The target is a bacterial ThsB TIR-like domain protein from Thoeris, a defence system against phages. The binding site lies mostly along a helical stretch bearing a mix of charged, polar and hydrophobic side chains.

Target sequence: MAKPKIFVSFDFENDRSYKYTLNMWNANSNFEFTCNDKSPSEIQSWNIPTVKAVLSRKINEATHIVVIVGKEANKLHKDRMLIGYRNWQNFEVAKAKELGKHIIAVQLNSLYEYPEELKNCGAKRVYSFNHDDIVSAIRGW

The starting design is a 77-residue minibinder: GESEAEYAIERFSPYLSGELRENFEKMMRGGLTDAEPFIRIPFAVFGRIKDPEDADEFERVMDSAQERFLRRLRRAQ

Here is the predicted structure of the unmutated complex.
């Protein structure tokens, strides 16, 4: 079986802990997981075009995007005008839609607001950050 | 090395207690036999850190510890 490549989108500032779980999954999974790995301090206004290009390449190499919907997944970003979208997760979702990628939304809490770009895009819903539930959603495509 | 492990323990163990603290200390010293602490400990410590510089430093020590753990797992196959 081919090893699908999965881009995982999360709000790094508030949800960077998910990186360590993804790394353990990546070591023991039939899937290859990748994400935005630039810390907030590594992203400056002058390098935003480069960050966009790197993220676009990673998303283009993936077959699926898994969007972690945390507490601030749709919060306005201070650099939104340079990003071109409300925040980085919205950029990542919009790019995935543009490139025809399969979209899975992991709703961590029913009260958390989805990134606006997820609306009306046909995303599959998963209701916990759980390996088997996410894999099941990926395989259902 | 071992001095890096003791640095990390001194700086970040106070955010933890009980089994999580013991597992963090093993993690830093390369003694973990189980992956679960890499799932639990980041949430516990990042949730308590207030200073962004401390959060960045904790990330650095966790990245290093996880890379060492993953290298050890790969060698065991």
């Amino acid at each position: 079986m081919a090893k699908p490549k999965i881009f995982v989108s999360f709000d790094f500032e508030n949800d960077r802990s998910y990186k360590y779980t993804l790394n353990m999954w990546n070591a023991n999974s039939n899937f290859e997981f990748t994400c935005n790995d630039k810390s907030p301090s590594e992203i400056q206004s002058w390098n935003i075009p480069t960050v966009k290009a790197v993220l676009s390449r990673k998303i283009n190499e993936a077959t699926h995007i898994v969007v972690i919907v945390g507490k601030e997944a749709n919060k306005l970003h201070k650099d939104r005008m340079l990003i071109g979208y409300r925040n980085w997760q919205n950029f990542e979702v919009a790019k995935a839609k543009e490139l025809g990628k399969h979209i899975i939304a992991v709703q961590l809490n029913s009260l958390y607001e989805y990134p606006e770009e997820l609306k009306n895009c046909g995303a599959k819903r998963v209701y916990s950050f759980n390996h088997d539930d996410i894999v099941s959603a990926i395989r259902g495509w | 090395g071992e001095s890096e492990a003791e640095y990390a323990i001194e700086r970040f163990s106070p955010y933890l207690s009980g089994e999580l603290r013991e597992n963090f200390e093993k993690m830093m010293r390369g003694g973990l036999t189980d992956a679960e602490p890499f799932i639990r400990i980041p949430f516990a410590v990042f949730g308590r850190i207030k200073d962004p510089e401390d959060a960045d430093e904790f990330e650095r020590v966790m990245d290093s510890a996880q890379e060492r753990f993953l290298r050890r797992l790969r060698r065991a196959q």

Binder helices 3 and 4 face the target stretch from R16 to A27. All structures and binding effects here are computed, so experiments could tell a different story. Each variant is built on the reference, the best design so far, and compared with it.

## F43L+Q66V

Binder F43 rests on target S17 and Y18. Binder Q66 lies against target Y20, N23 and M24, hydrogen bonding to N23 and the Y20 backbone. Is F43L+Q66V a better binder, a worse one, or equivalent?

Prediction: Far worse. No reliable bound structure emerges. Losing the aromatic ring, the amide or both could be responsible.

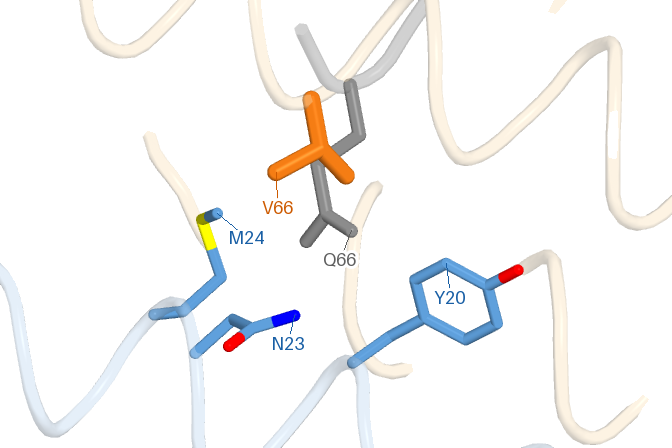
Q66V beside target Y20, N23 and M24, with the old side chain gray, the new one orange and target residues blue. Only one of the repeated predictions is pictured each time, with dashes for its possible hydrogen bonds; the text counts only contacts that most of the models share.

## E59F

Binder E59, on helix 4, forms salt bridges with target R16 and K19 and touches F12, while its backbone hydrogen bonds to Y20. Does E59F bind more tightly than the reference?

Prediction: No, about as tightly. F59 keeps the backbone bond and lies against R16, S17 and Y20, while binder F46 loses touch with S17. New packing may offset the lost salt bridges. The reference stays.

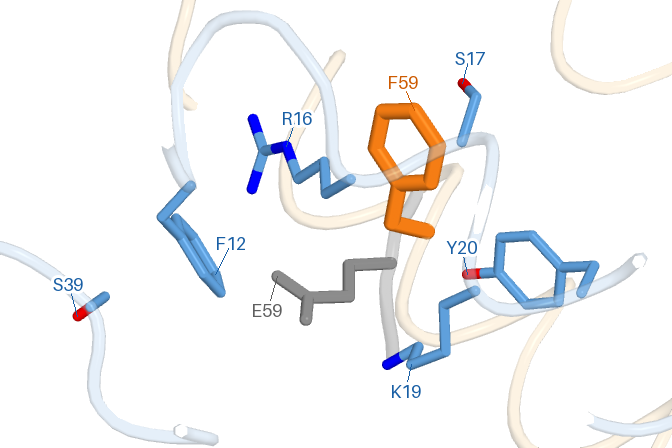
E59F with target F12, R16, S17, K19 and Y20.

## F46L

Binder F46, on helix 3, leans on target R16 and S17. Does F46L loosen the binder's hold?

Prediction: Yes, the hold weakens. Leucine reaches the same residues, so contacts alone don't explain it. A broad, flat ring may cover the arginine better.

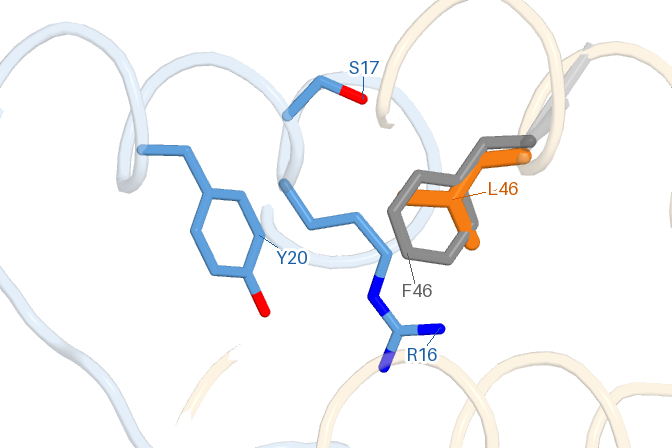
F46L with target R16, S17 and Y20.

## E59D

E59D shortens the binder's acidic partner for target R16 and K19 by one carbon. Better, worse or equivalent?

Prediction: Better. D59 keeps the salt bridges and backbone bond and adds a hydrogen bond to target Y20, though it no longer touches F12 and binder F46 loses S17. The shorter side chain probably positions its carboxylate more favorably. E59D enters the reference.

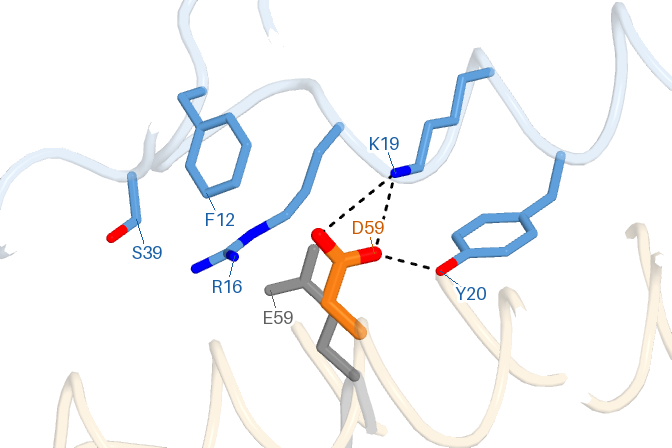
E59D with target F12, R16, K19 and Y20.

## D59V+D63M

Binder D59 pairs with target R16 and K19. D63, a helical turn along, pairs with K19, and both hydrogen bond to Y20. Does D59V+D63M bind more tightly than the reference?

Prediction: No, far less tightly, with no dependable docking. Since E59F was tolerated, removing both acids from this positively charged patch may be the trouble.

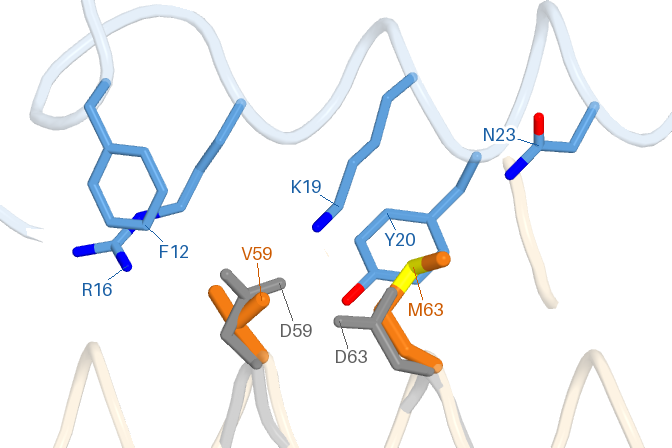
D59V+D63M laid onto the earlier design's pose, with target R16, K19, Y20 and N23.

## A55Y+D59Y

Binder A55, on helix 4, just grazes target R16, while D59 engages R16, K19 and Y20. Does A55Y+D59Y weaken the hold?

Prediction: Yes, greatly. The model finds no convincing complex. Position 59 accepted phenylalanine, so crowding from neighboring tyrosines is plausible, though neither is tested alone.

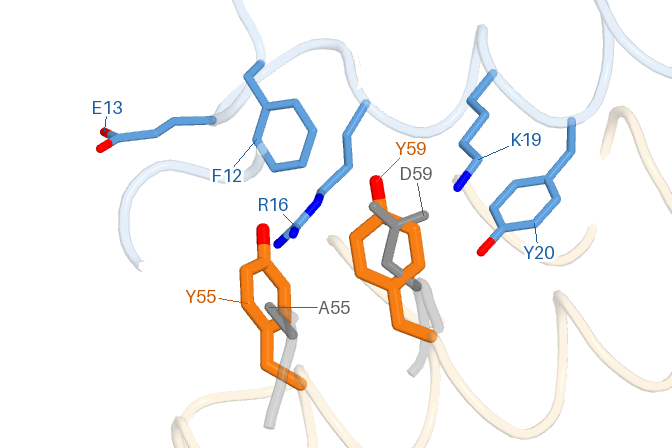
A55Y+D59Y with target F12, E13, R16, K19 and Y20.

## Q66I

Binder Q66 sits on target Y20, N23 and M24, bonding to N23 and the Y20 backbone. Is Q66I better, worse or equivalent?

Prediction: Far worse. Isoleucine still touches Y20 and M24, but its side chain cannot hydrogen bond. Binder D59 also loses its R16 salt bridge, and D63 its hydrogen bond and packing with Y20. New contacts from binder I39 to M24 and A55 to R16 don't compensate. The amide seems to keep helix 4 properly seated.

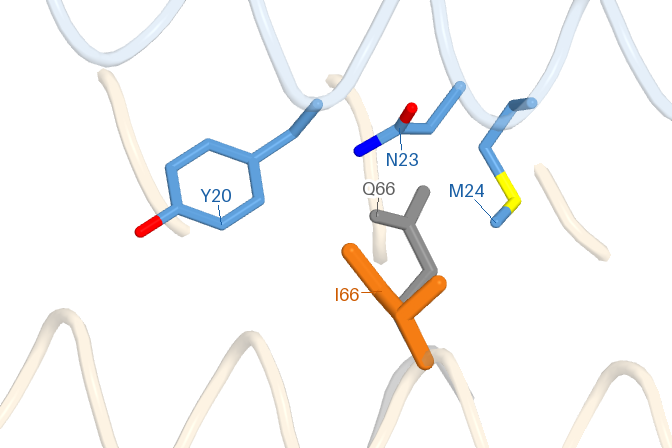
Q66I with target Y20, N23 and M24.

## F46I+Q66L

In the reference, binder F46 covers target R16, and Q66 bonds to Y20 and N23 while touching M24. Does F46I+Q66L bind more tightly?

Prediction: No, far less tightly, and its placement is uncertain. This fits the separate losses seen on removing the ring and the amide.

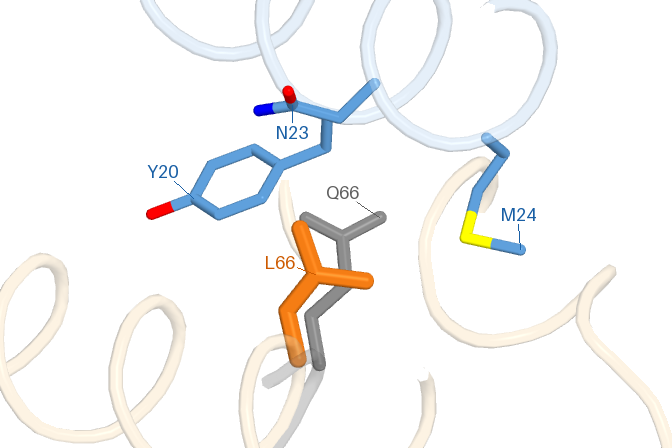
Q66L with target Y20, N23 and M24.

## P42V+R48K

On binder helix 3, P42 touches target S17 and Y20, and its backbone hydrogen bonds to S17. R48 has no lasting target contact. Does P42V+R48K loosen the hold?

Prediction: No, the hold becomes firmer. V42 still touches S17 and Y20, without the hydrogen bond. Binder F38 and I39 now reach Y20, and I39 reaches M24, which binder L70 leaves. Replacing proline may let helix 3 settle closer, though R48K could contribute. Both replacements join the reference.

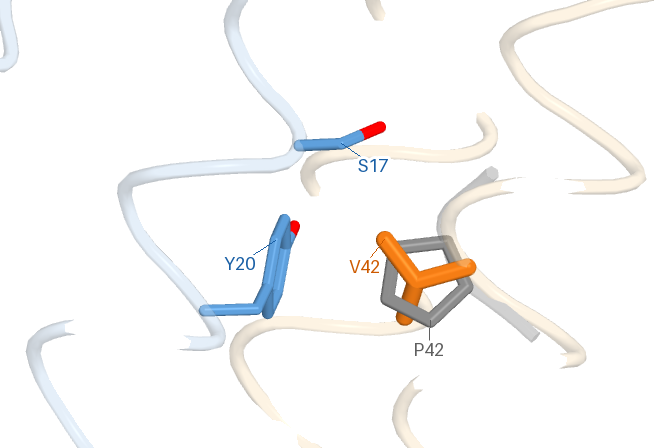
P42V with target S17 and Y20.

## F46S+D63H

Binder F46 now spans target R16, S17 and Y20. D63 forms a salt bridge with K19 and both touches and hydrogen bonds to Y20. Is F46S+D63H better, worse or equivalent?

Prediction: Far worse, with no trustworthy binding mode. Serine offers little packing surface and histidine lacks the negative charge, so either could be costly.

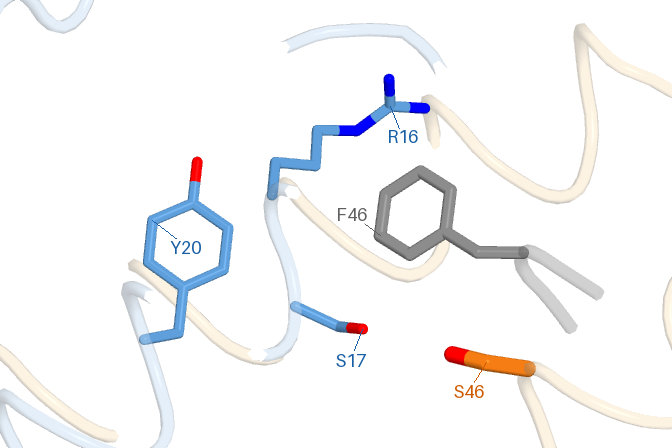
F46S with target R16, S17 and Y20.

## F46V

F46V puts a small, branched side chain where the binder's ring meets target R16, S17 and Y20. Does it bind more tightly than the reference?

Prediction: No, far less tightly. No credible complex forms. Together with F46L, this suggests that being hydrophobic is not enough here, and that size and shape matter.

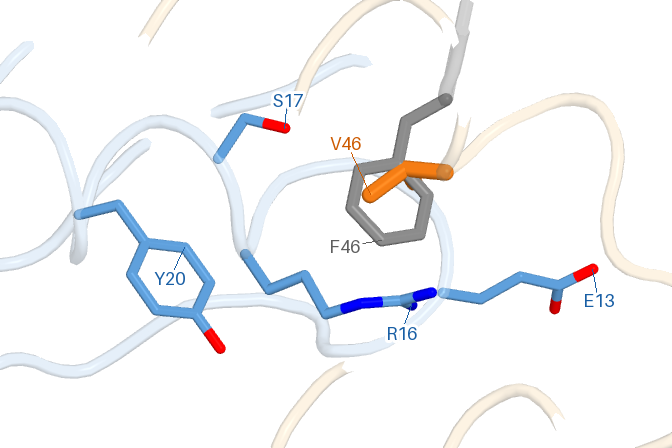
F46V with target E13, R16, S17 and Y20.

## V42T+M62S

Binder V42 touches target S17 and Y20, and M62 meets Y20 from helix 4. Does V42T+M62S weaken the hold?

Prediction: Yes, greatly, leaving no well-defined docking. Both replacements bring hydroxyls into a hydrophobic cradle, probably spoiling the packing around the Y20 ring.

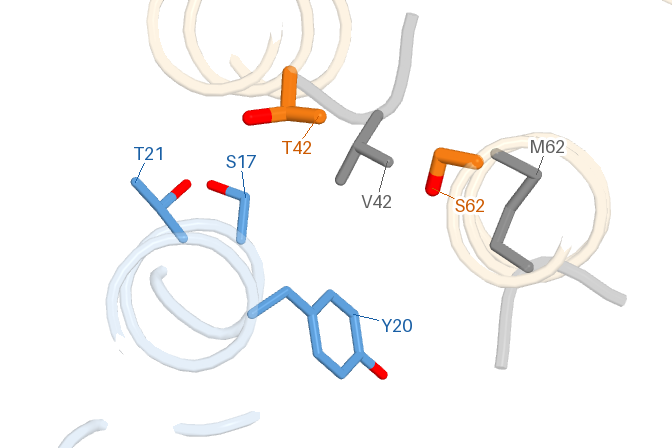
V42T+M62S with target S17, Y20 and T21.

## D34E+R75A

Binder D34 sits in a loop and R75 near the end of helix 4, neither in regular contact with the target. Is D34E+R75A better, worse or equivalent?

Prediction: Better. The new residues also stay off the target, and binder F38 and D63 stop packing against Y20, so contacts don't explain the gain. Both replacements are carried forward.

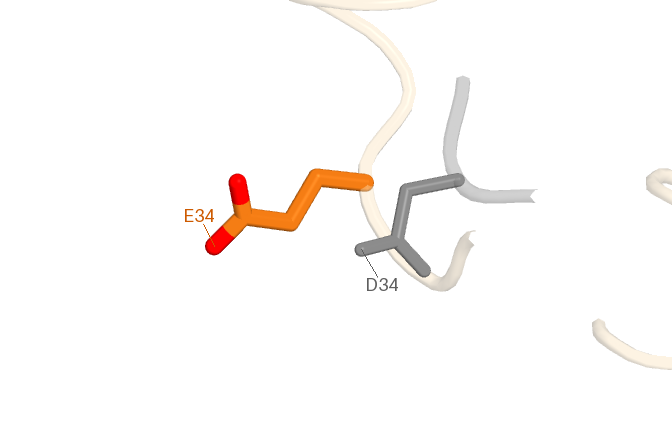
D34E, with no target residue close enough to draw.

## V42P+D59E

Binder V42 rests on target S17 and Y20. D59 lies against R16 and Y20, with a salt bridge to R16 and hydrogen bonding to Y20. Does V42P+D59E, which restores the starting residues, bind more tightly?

Prediction: No, far less tightly. P42 keeps valine's partners, and E59 adds a K19 salt bridge but loses the packing and side-chain hydrogen bond. Binder I39 leaves Y20 and M24, and F46 leaves Y20, although D63 and L70 regain packing. A looser fit around Y20 is the likely cost.

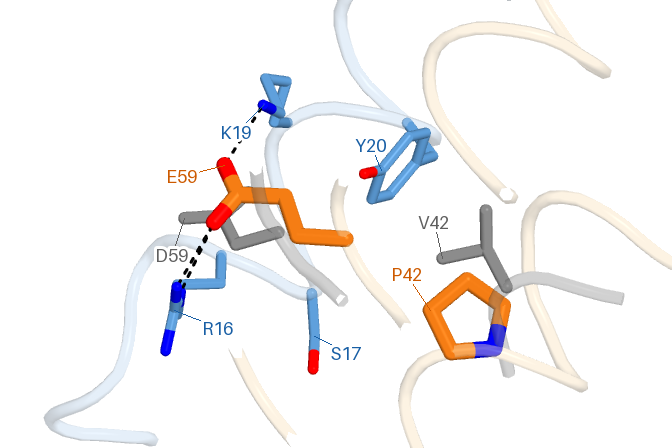
V42P+D59E with target R16, S17, K19 and Y20.

## V42P+V61I

Binder V42 meets target S17 and Y20, while V61, on helix 4, makes no sustained target contact. Does V42P+V61I loosen the hold?

Prediction: Yes, greatly. P42 recovers its backbone bond to S17, and I61 stays off the target. Binder L70 regains M24, but A35 loses it, and I39 again leaves Y20 and M24. That repeated loss points toward proline, though V42P is never tested alone.

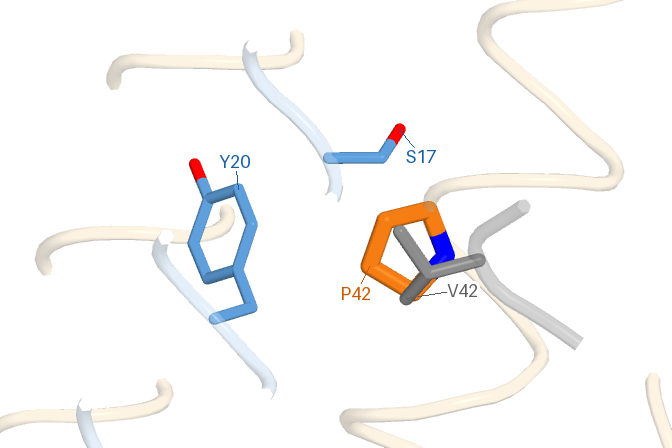
V42P with target S17 and Y20.

## A75R

Binder A75 has no persistent contact with the target. Is A75R, a return to the starting residue, better, worse or equivalent?

Prediction: Worse. R75 doesn't engage the target either, and binder L70 gains contact with target N23, which leaves the loss unexplained. The result suggests that R75A contributed to the earlier gain, perhaps through charge or helix stability.

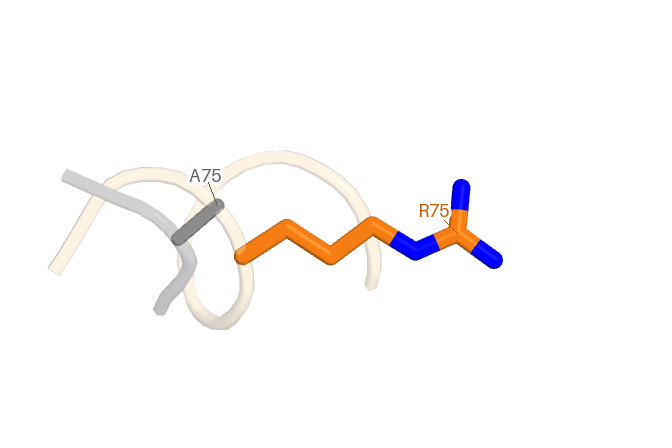
A75R, with no target residue close enough to draw.

## What this target wants

The best design carries D34E+P42V+R48K+E59D+R75A. It is predicted to bind far better than the start, with a confidently modelled interface.

Final sequence: GESEAEYAIERFSPYLSGELRENFEKMMRGGLTEAEPFIRIVFAVFGKIKDPEDADEFDRVMDSAQERFLRRLRAAQ

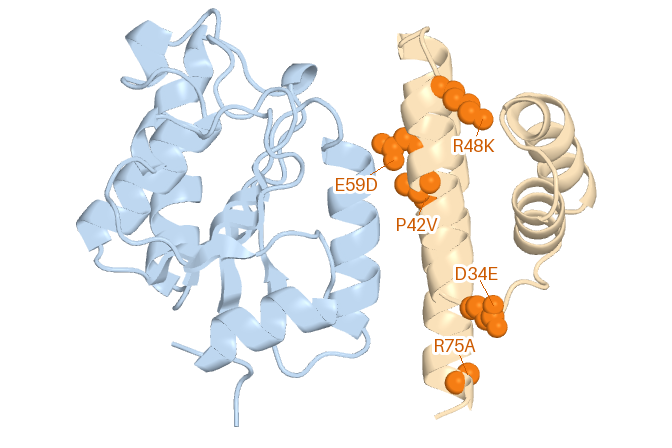
The final complex, with the target pale blue, the binder pale orange and side chains that differ from the start as orange spheres.

The predictions favor a hydrophobic cradle for target Y20, built from binder I39, V42, F46 and M62. The large ring of F46 also covers target R16. Binder F43 rests on target S17 and Y18, while A35, F38, I39 and F69 surround target M24.

Along helix 4, they favor well-placed polar groups. Binder D56 and the short acid D59 pair with target R16, D59 and D63 hydrogen bond to Y20, and the Q66 amide bonds to N23 and the Y20 backbone. Away from the interface, alanine is preferred to arginine at binder position 75.

The clearest things to avoid are smaller side chains at binder position 46 and a hydrophobic replacement for Q66. On the weaker evidence of paired replacements, the predictions also disfavor proline at 42, hydroxyls at 42 and 62, tyrosines at both 55 and 59, and removing the acids at 59 and 63 together.